Interviewer: A helical methionine lies within reach of two binder loops at this site on an Fe-S oxidoreductase from Planctomycetota. Our binder is a nanobody, numbered sequentially rather than by an antibody scheme.

The target is: MVGGCEESKRIRRKELRKVAEIYDWIDQQLASHGNLAGQCDACGRCCDFDTYDHRLYVTGPELMYLAAGLNVEKLRPMPSGRCPYNIDGKCSVYEYRFAGCRIFCCKGDVDFQSRLSEAVLKKLKSLCTELGIPYLYRDLASALNELSIG

The starting binder is: DVQLVESGGGLVQPGGSLRLSCAASGFTFRLAGMGWFRQAPGKEREFIGAILAVYGSTYYAVSEKGRFTISRDNSKNTLYLQMNSLRPEDTAVYYCAAGKREPTDFDEPENYDYWGQGTLVTVSS

Predicted complex (target, then binder):
């Protein structure tokens, strides 16, 4: 029965710290496998999901990391297949990019990116199980348009 | 401009119920974490409860366990505080608050950047 506000705050701080650790781990994997990771031109085209006919999937902890780091006046719904944070071809929330955005490079090796994505999702799911928080795996548009289900 | 406007306060007898509303504008309401606080004369602002955006989770001060309920109606951009079994000790000005960011230290007033003007609740015989 011990819990309440202090335990919940500890869980949130741990969640944010572990997400940051997972993102750092992604960066280390990309650096260690530069020949497979590819070189991004920062052109912004992959953020137009309608044009590339695919969807970005995100989890609850990734959304919490974004929401905890981004000013509320800059949070945006996603009414189209284009990421609302792509401003003039550049990511306006670069420091808080989702795991999929960190891993994907159109010039990178598809099998490497797939395996790295699977490893990251396992880490995120384990985090959710450990902390007793919702995984909430769903496409970006659904996530941004339905953040609160209160 | 972000605005928060509380309403629904008033005089109520001990044991009664009251629902406070907080009308919000100037941000995407469903994406913001929000909280309720109160301040009695001569006391510091006291945390009542919070509702986070990402998980929709609600948290309550231990002292308020079971008597108060936070909810939101995204179609009306309105946060609610339902208060039951009111006591004279609940007499205070009640404030709603929103953070610039999801407030991970949600029970600290310093983590909220936008505040309403407050609505007075008086619990008296």
């Amino acid at each position: 029965m011990v819990g309440g506000c202090e335990e919940s705050k500890r869980i949130r701080r741990k969640e944010l710290r572990k997400v940051a650790e997972i993102y750092d781990w992604i960066d280390q994997q990309l650096a260690s496998h530069g020949n497979l990771a590819g070189q991004c031109d920062a052109c912004g085209r992959c953020c137009d999901f309608d044009t590339y006919d695919h969807r970005l999937y995100v989890t609850g902890p990734e959304l919490m990391y974004l929401a905890a780091g981004l000013n509320v006046e800059k949070l945006r719904p996603m009414p189209s297949g284009r990421c609302p944070y792509n401003i003039d071809g550049k990511c306006s929330v670069y420091e808080y990019r989702f795991a999929g955005c960190r891993i994907f490079c159109c010039k990178g090796d598809v099998d490497f990116q797939s395996r790295l994505s699977e490893a990251v999702l396992k880490k995120l799911k384990s985090l959710c199980t450990e902390l007793g928080i919702p995984y909430l795996y769903r496409d970006l548009a659904s996530a941004l348009n339905e953040l609160s289900i209160g | 401009d972000v605005q928060l406007v509380e309403s629904g306060g008033g005089l109520v007898q001990p044991g009664g119920s009251l629902r406070l509303s907080c009308a919000a504008s100037g941000f995407t309401f469903r994406l913001a974490g929000m909280g309720w606080f109160r301040q009695a004369p001569g006391k510091e602002r006291e945390f009542i409860g919070a509702i986070l955006a990402v998980y929709g989770s609600t948290y309550y001060a231990v002292s308020e366990k079971g008597r108060f309920t936070i909810s939101r109606d995204n179609s009306k951009n309105t946060l609610y505080l339902q208060m039951n079994s009111l006591r004279p000790e609940d007499t205070a000005v009640y404030y709603c608050a929103a953070g610039k960011r999801e407030p991970t230290d949600f029970d600290e007033p310093e983590n909220y950047d936008y505040w309403g003007q407050g609505t007075l609740v008086t619990v008296s015989s």

Designer: That is target M64, touched by CDR2 and CDR3. Every structure and binding effect here is computed, not measured. Each candidate edits the best design so far, the parent.

Interviewer: Suppose someone swaps in L31K+D105A+D107G. L31 rests against target L75, R76 and L147, while D105 and D107 pair with target R13 and K9. An upgrade?

Designer: No, a large predicted downgrade, with no reliable pose. Putting charge among leucines and removing salt bridges could both hurt.

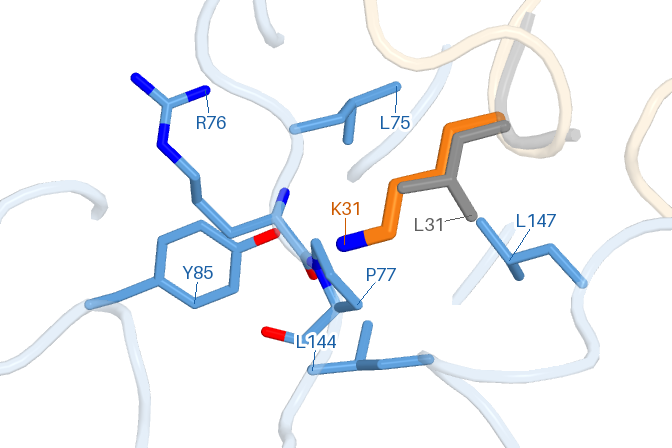
L31K, overlaid on the parent's pose near target L75, R76 and L147, with the old side chain gray, the new orange and the target blue. Only one of the repeated predictions is pictured each time, with dashes for its possible hydrogen bonds; some don't hold up in repeat predictions, and the text doesn't count them.

Interviewer: Could R30Y+I51P+V54I cost some grip? R30 hydrogen-bonds to target N145, I51 has no steady contact, and V54 touches target L63, M64 and L147.

Designer: Yes, the predicted grip loosens, and the pose becomes uncertain. Proline may distort CDR2, though its effect isn't isolated.

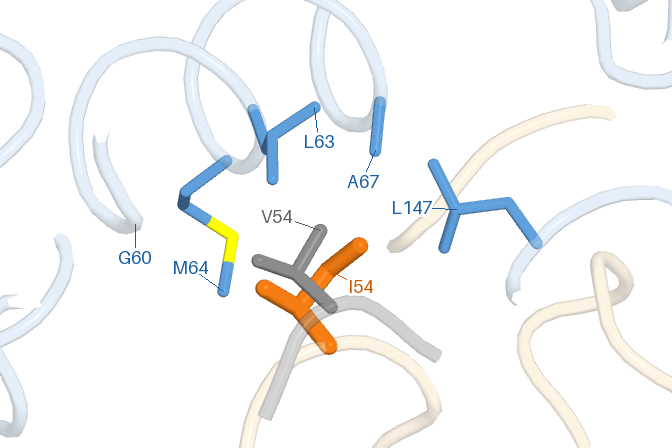
V54I beside target L63, M64 and L147.

Interviewer: What would you expect from F27M+V54W+D105Y? F27 grazes target V72, V54 lies against target M64, and D105 pairs with target R13.

Designer: Expect much weaker binding, with no convincing pose. Tryptophan may be too bulky, and tyrosine gives up a favorable charge.

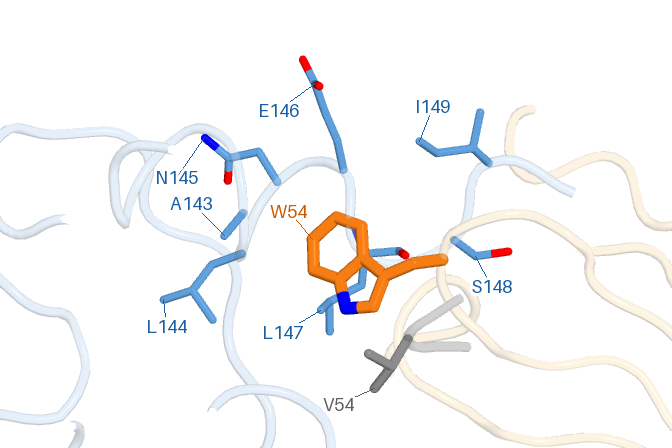
V54W, overlaid on the parent's pose near target L147, S148 and I149.

Interviewer: How would binding shift with R30Y+T104I? R30 contacts target N145, and T104 touches target R12.

Designer: It would probably strengthen, making this the parent. Y30 hydrogen-bonds to target L144's backbone and touches target N145 and L147. I104 reaches target R12, L16 and A68. Either edit may help by burying more nonpolar surface.

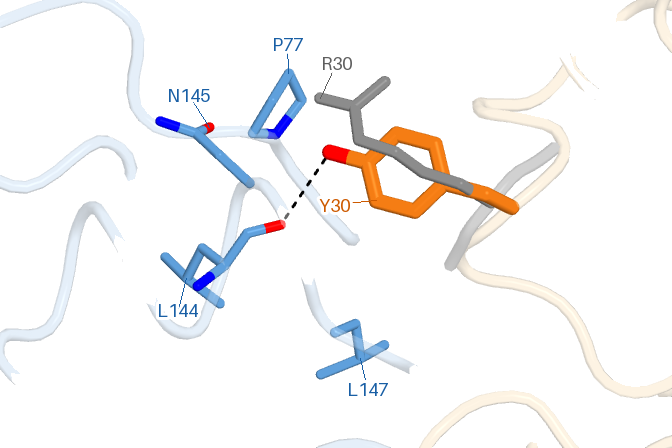
R30Y beside target L144, N145 and L147.

Interviewer: Does A53K+Y59V+R101V bind less well than the parent? A53 brushes target L147 and S148, Y59 touches target S8, and R101 meets target A68 and G69.

Designer: Yes, far less well in the prediction, which finds no dependable pose. Lysine may crowd the interface, while the valines may fall short of their partners.

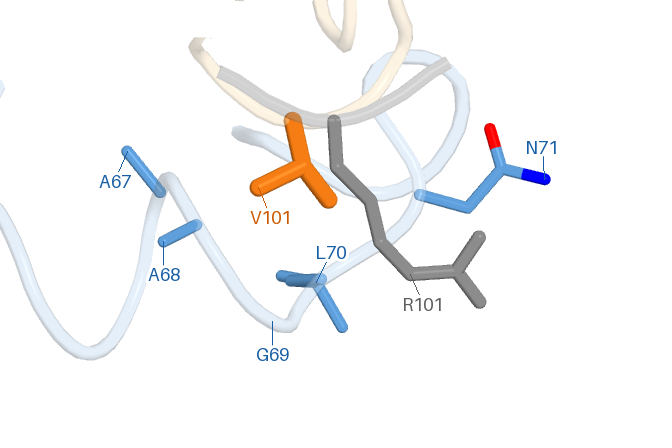
R101V, overlaid on the parent's pose near target A68 and G69.

Interviewer: Should I worry about G99A+K100E+E102V? G99 grazes target V72, K100 meets target N71 and V72, and E102 lies against target M64, A67 and A68.

Designer: No, binding is predicted to improve, and all three carry forward. A99 has no steady contact, E100 forms a salt bridge with target K74, and V102 sits on target M64 and A67, keeping the backbone hydrogen bond to the latter. Charge pairing and a better nonpolar match may both contribute.

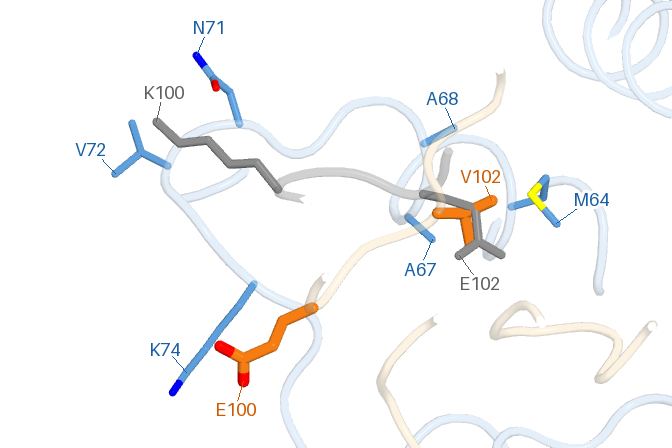
E102V+K100E beside target M64, A67 and K74.

Interviewer: Would L31I+I104Y+D107I be an upgrade? L31 touches target L75 through P77 and L147, I104 touches target R12, R13, L16 and A68, and D107 pairs with target K9.

Designer: No, a steep computed downgrade, without a trustworthy pose. Tyrosine's bulk or the missing salt bridge could be responsible.

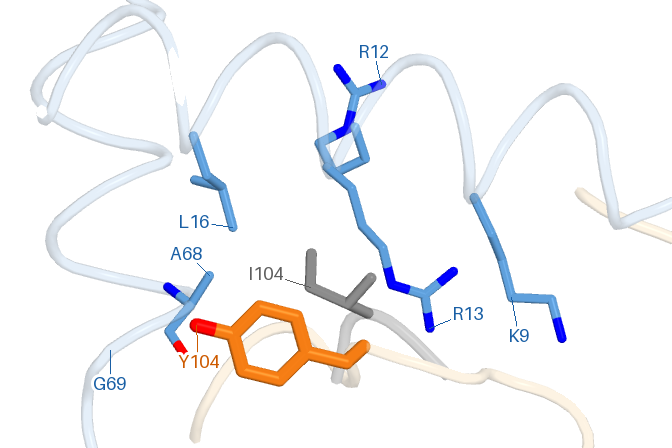
I104Y, overlaid on the parent's pose near target R12, L16 and A68.

Interviewer: Could E100R+V102T+I104E cost some grip? E100 pairs with target K74, V102 covers target M64 and A67, and I104 reaches target L16 and A68.

Designer: Yes, the modelled grip loosens sharply, and the binder shifts. R100 trades target K74 for N71, T102 leaves target M64, and E104 loses target R12 and A68. Charge reversal and added polarity are plausible causes.

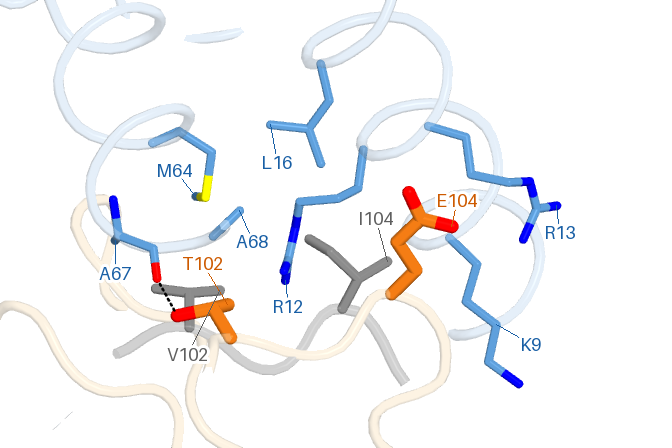
I104E+V102T beside target R13, L16, M64 and A67.

Interviewer: What would you expect from V54I+V102E+I104E? Both valines touch target M64, and I104 spans target R12, R13, L16 and A68.

Designer: Expect weaker binding, likely. I54 adds target L75 and E104 pairs with target R13, but the glutamates give up target A67, L16 and A68. The salt bridge apparently cannot repay those losses.

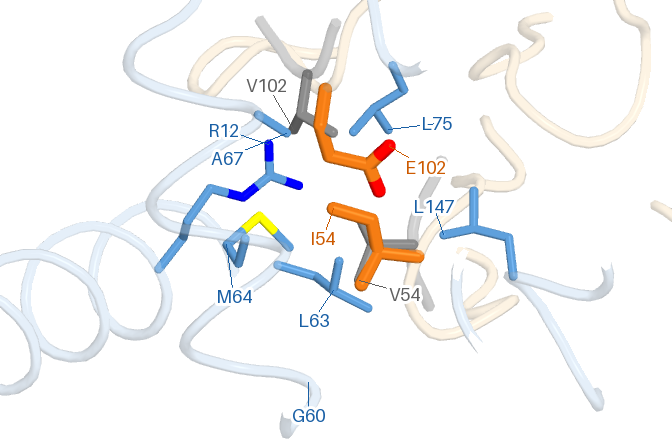
V54I+V102E beside target R12, M64, A67 and L75.

Interviewer: How would binding shift with Y55N? Y55 lies against target R12 and M64, hydrogen-bonding to target E15 and the backbone of target G60.

Designer: It would likely weaken greatly, and no clear pose emerges. Asparagine is presumably too short to replace the ring and its hydroxyl.

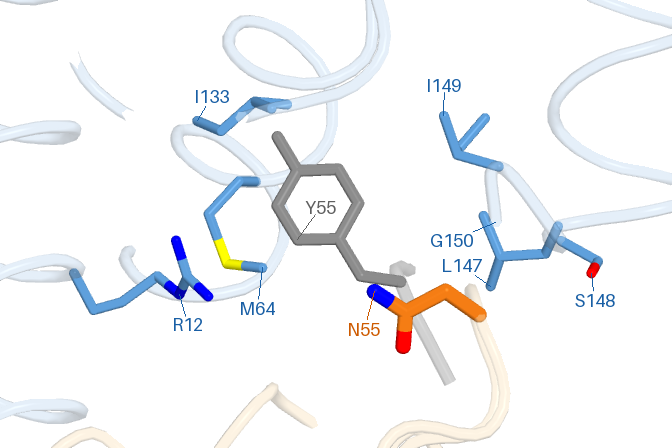
Y55N, overlaid on the parent's pose near target R12, M64 and I133.

Interviewer: Does L31T+E100K+I104L bind less well? L31 covers the patch around target L75, E100 pairs with target K74, and I104 reaches target L16 and A68.

Designer: Yes, far less well by prediction, in a shifted pose. T31 moves to target I149, K100 only skims target K74, and L104 keeps just target R12 and L16. Repulsion between the lysines may contribute.

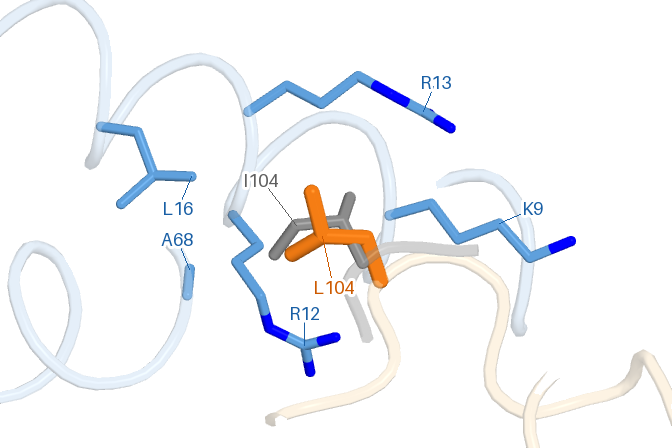
I104L beside target R12, L16 and A68.

Interviewer: Should I worry about Y55R+Y59T? Y55 hydrogen-bonds to target E15 and G60, and Y59 to target S8.

Designer: Yes, binding is predicted to worsen greatly, leaving the pose unresolved. Arginine could in principle pair with target E15, but may fit poorly where the ring sits. Y59T may share the blame.

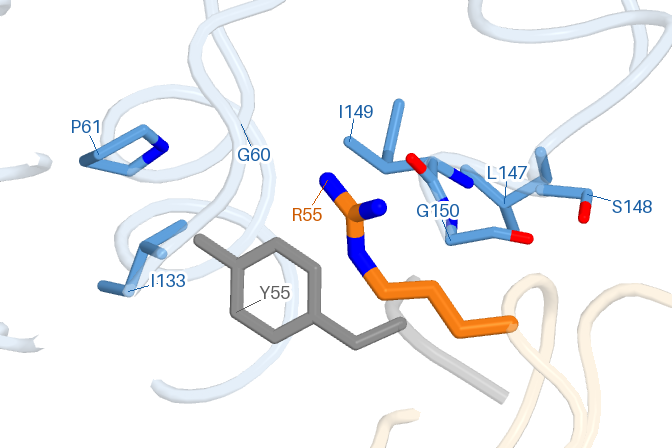
Y55R, overlaid on the parent's pose near target G60, P61 and I133.

Interviewer: Suppose someone swaps in L31I alone, where leucine touches target L75, R76, P77 and L147. An upgrade?

Designer: Yes, a predicted upgrade, and the new parent. I31 merely brushes target I149, so its own contacts don't explain it. CDR1 seems to resettle: Y30 takes over that patch, adding a backbone hydrogen bond with target L75, and F29 meets target K74. This suggests L31I+I104Y+D107I suffers from its other edits.

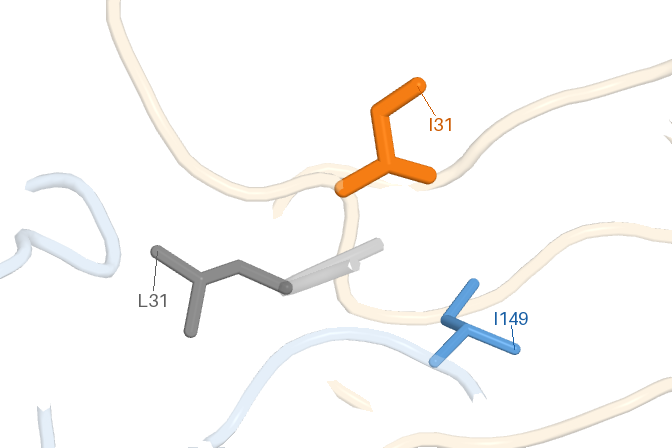
L31I near target I149, with the old binder overlaid on the new pose.

Interviewer: Could S57E cost some grip? S57 has no steady target contact.

Designer: No, the computed grip stays about as before, and so the parent is kept. E57 forms a salt bridge with target R12, but shedding water from the charges may cancel the gain.

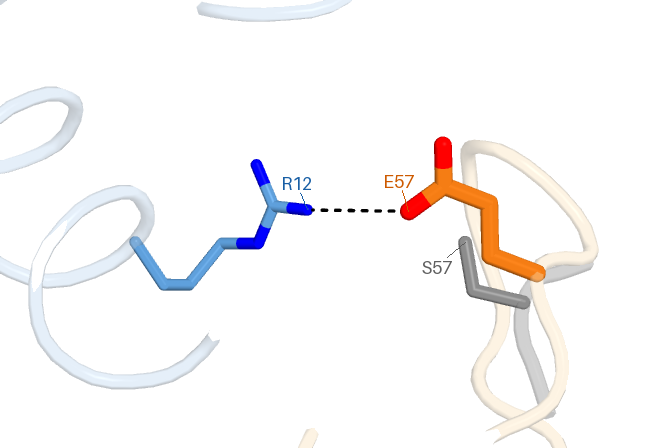
S57E beside target R12.

Interviewer: What would you expect from Y30R+V102E? Y30 covers target L75 through P77, L147 and S148, and V102 covers target M64, A67 and A68.

Designer: Expect weaker binding from these reversions. The pose moves, R30 keeps only a hydrogen bond to target N145, and E102 leaves target M64 and A68. Lost nonpolar packing is the likely cost.

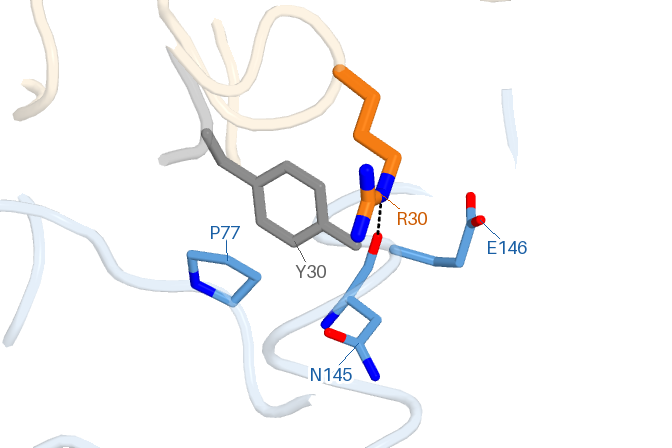
Y30R near target P77 and N145, with the old binder overlaid on the new pose.

Interviewer: How would binding shift with F106W? F106 rests on target C5 and K9.

Designer: It would likely weaken a great deal. W106 keeps both and adds target S8 and R12, so its contacts offer no explanation. The larger ring may disturb its neighbors, since Y55 loses target R12 and I104 loses target R13.

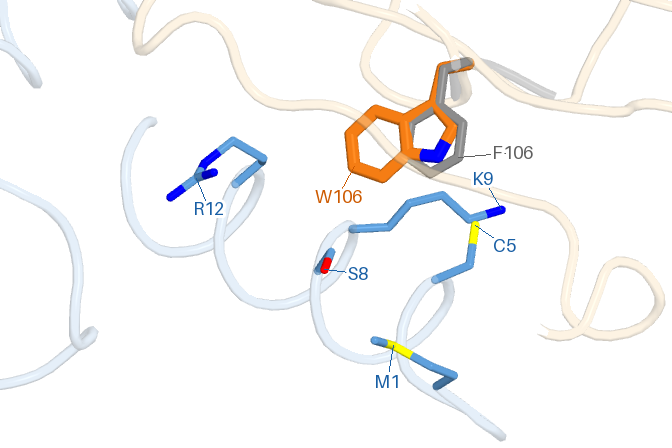
F106W beside target C5, S8, K9 and R12.

Interviewer: Does Y55V bind less well? Y55 hydrogen-bonds to target E15 and G60 while touching target R12, M64, P134 and L136.

Designer: Yes, far less well as modelled, with no credible pose. Like asparagine, valine probably lacks the reach to fill that space.

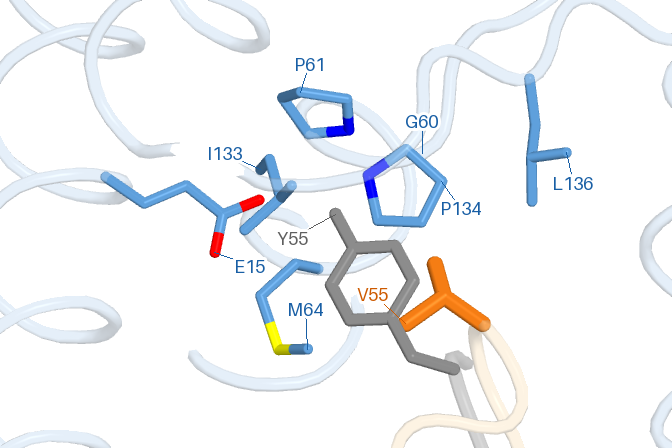
Y55V beside target E15, G60, M64 and P134.

Interviewer: Which design comes out best?

Designer: The one carrying R30Y+L31I+G99A+K100E+E102V+T104I, predicted to bind far better than the start, with a confidently modelled interface.

Its sequence is: DVQLVESGGGLVQPGGSLRLSCAASGFTFYIAGMGWFRQAPGKEREFIGAILAVYGSTYYAVSEKGRFTISRDNSKNTLYLQMNSLRPEDTAVYYCAAAERVPIDFDEPENYDYWGQGTLVTVSS

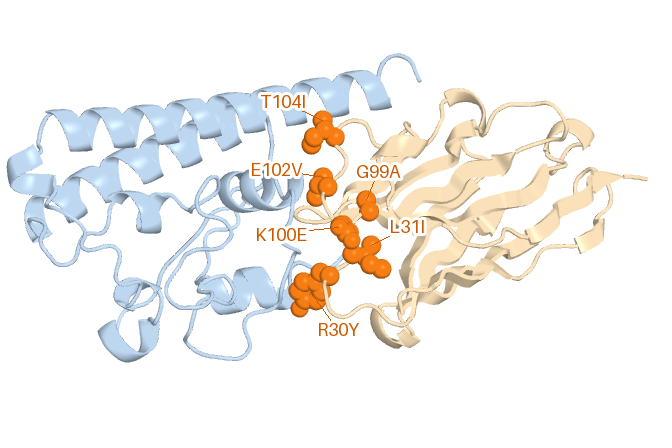
The final complex, with the target pale blue, the binder pale orange and side chains that differ from the start as orange spheres.

Interviewer: What does this target want from a binder?

Designer: The predictions favor tyrosine at binder position 55, with its ring on target M64 and hydrogen bonds to target E15 and G60. They prefer phenylalanine to tryptophan at 106, and isoleucine to leucine at 31, apparently for loop shape. Single edits support those choices.

Less certainly, combined edits favor the binder's aromatic Y30 near target L75 and P77, and its compact nonpolar V54, V102 and I104 along target L63 through A68. They also favor acidic E100, D105 and D107 facing target K74, R13 and K9, respectively.

The predictions discourage replacing binder Y55, putting large rings at 54 or 104, positive charge at 100, or polar side chains at 102 and 104. An extra contact or salt bridge alone does not ensure better predicted binding.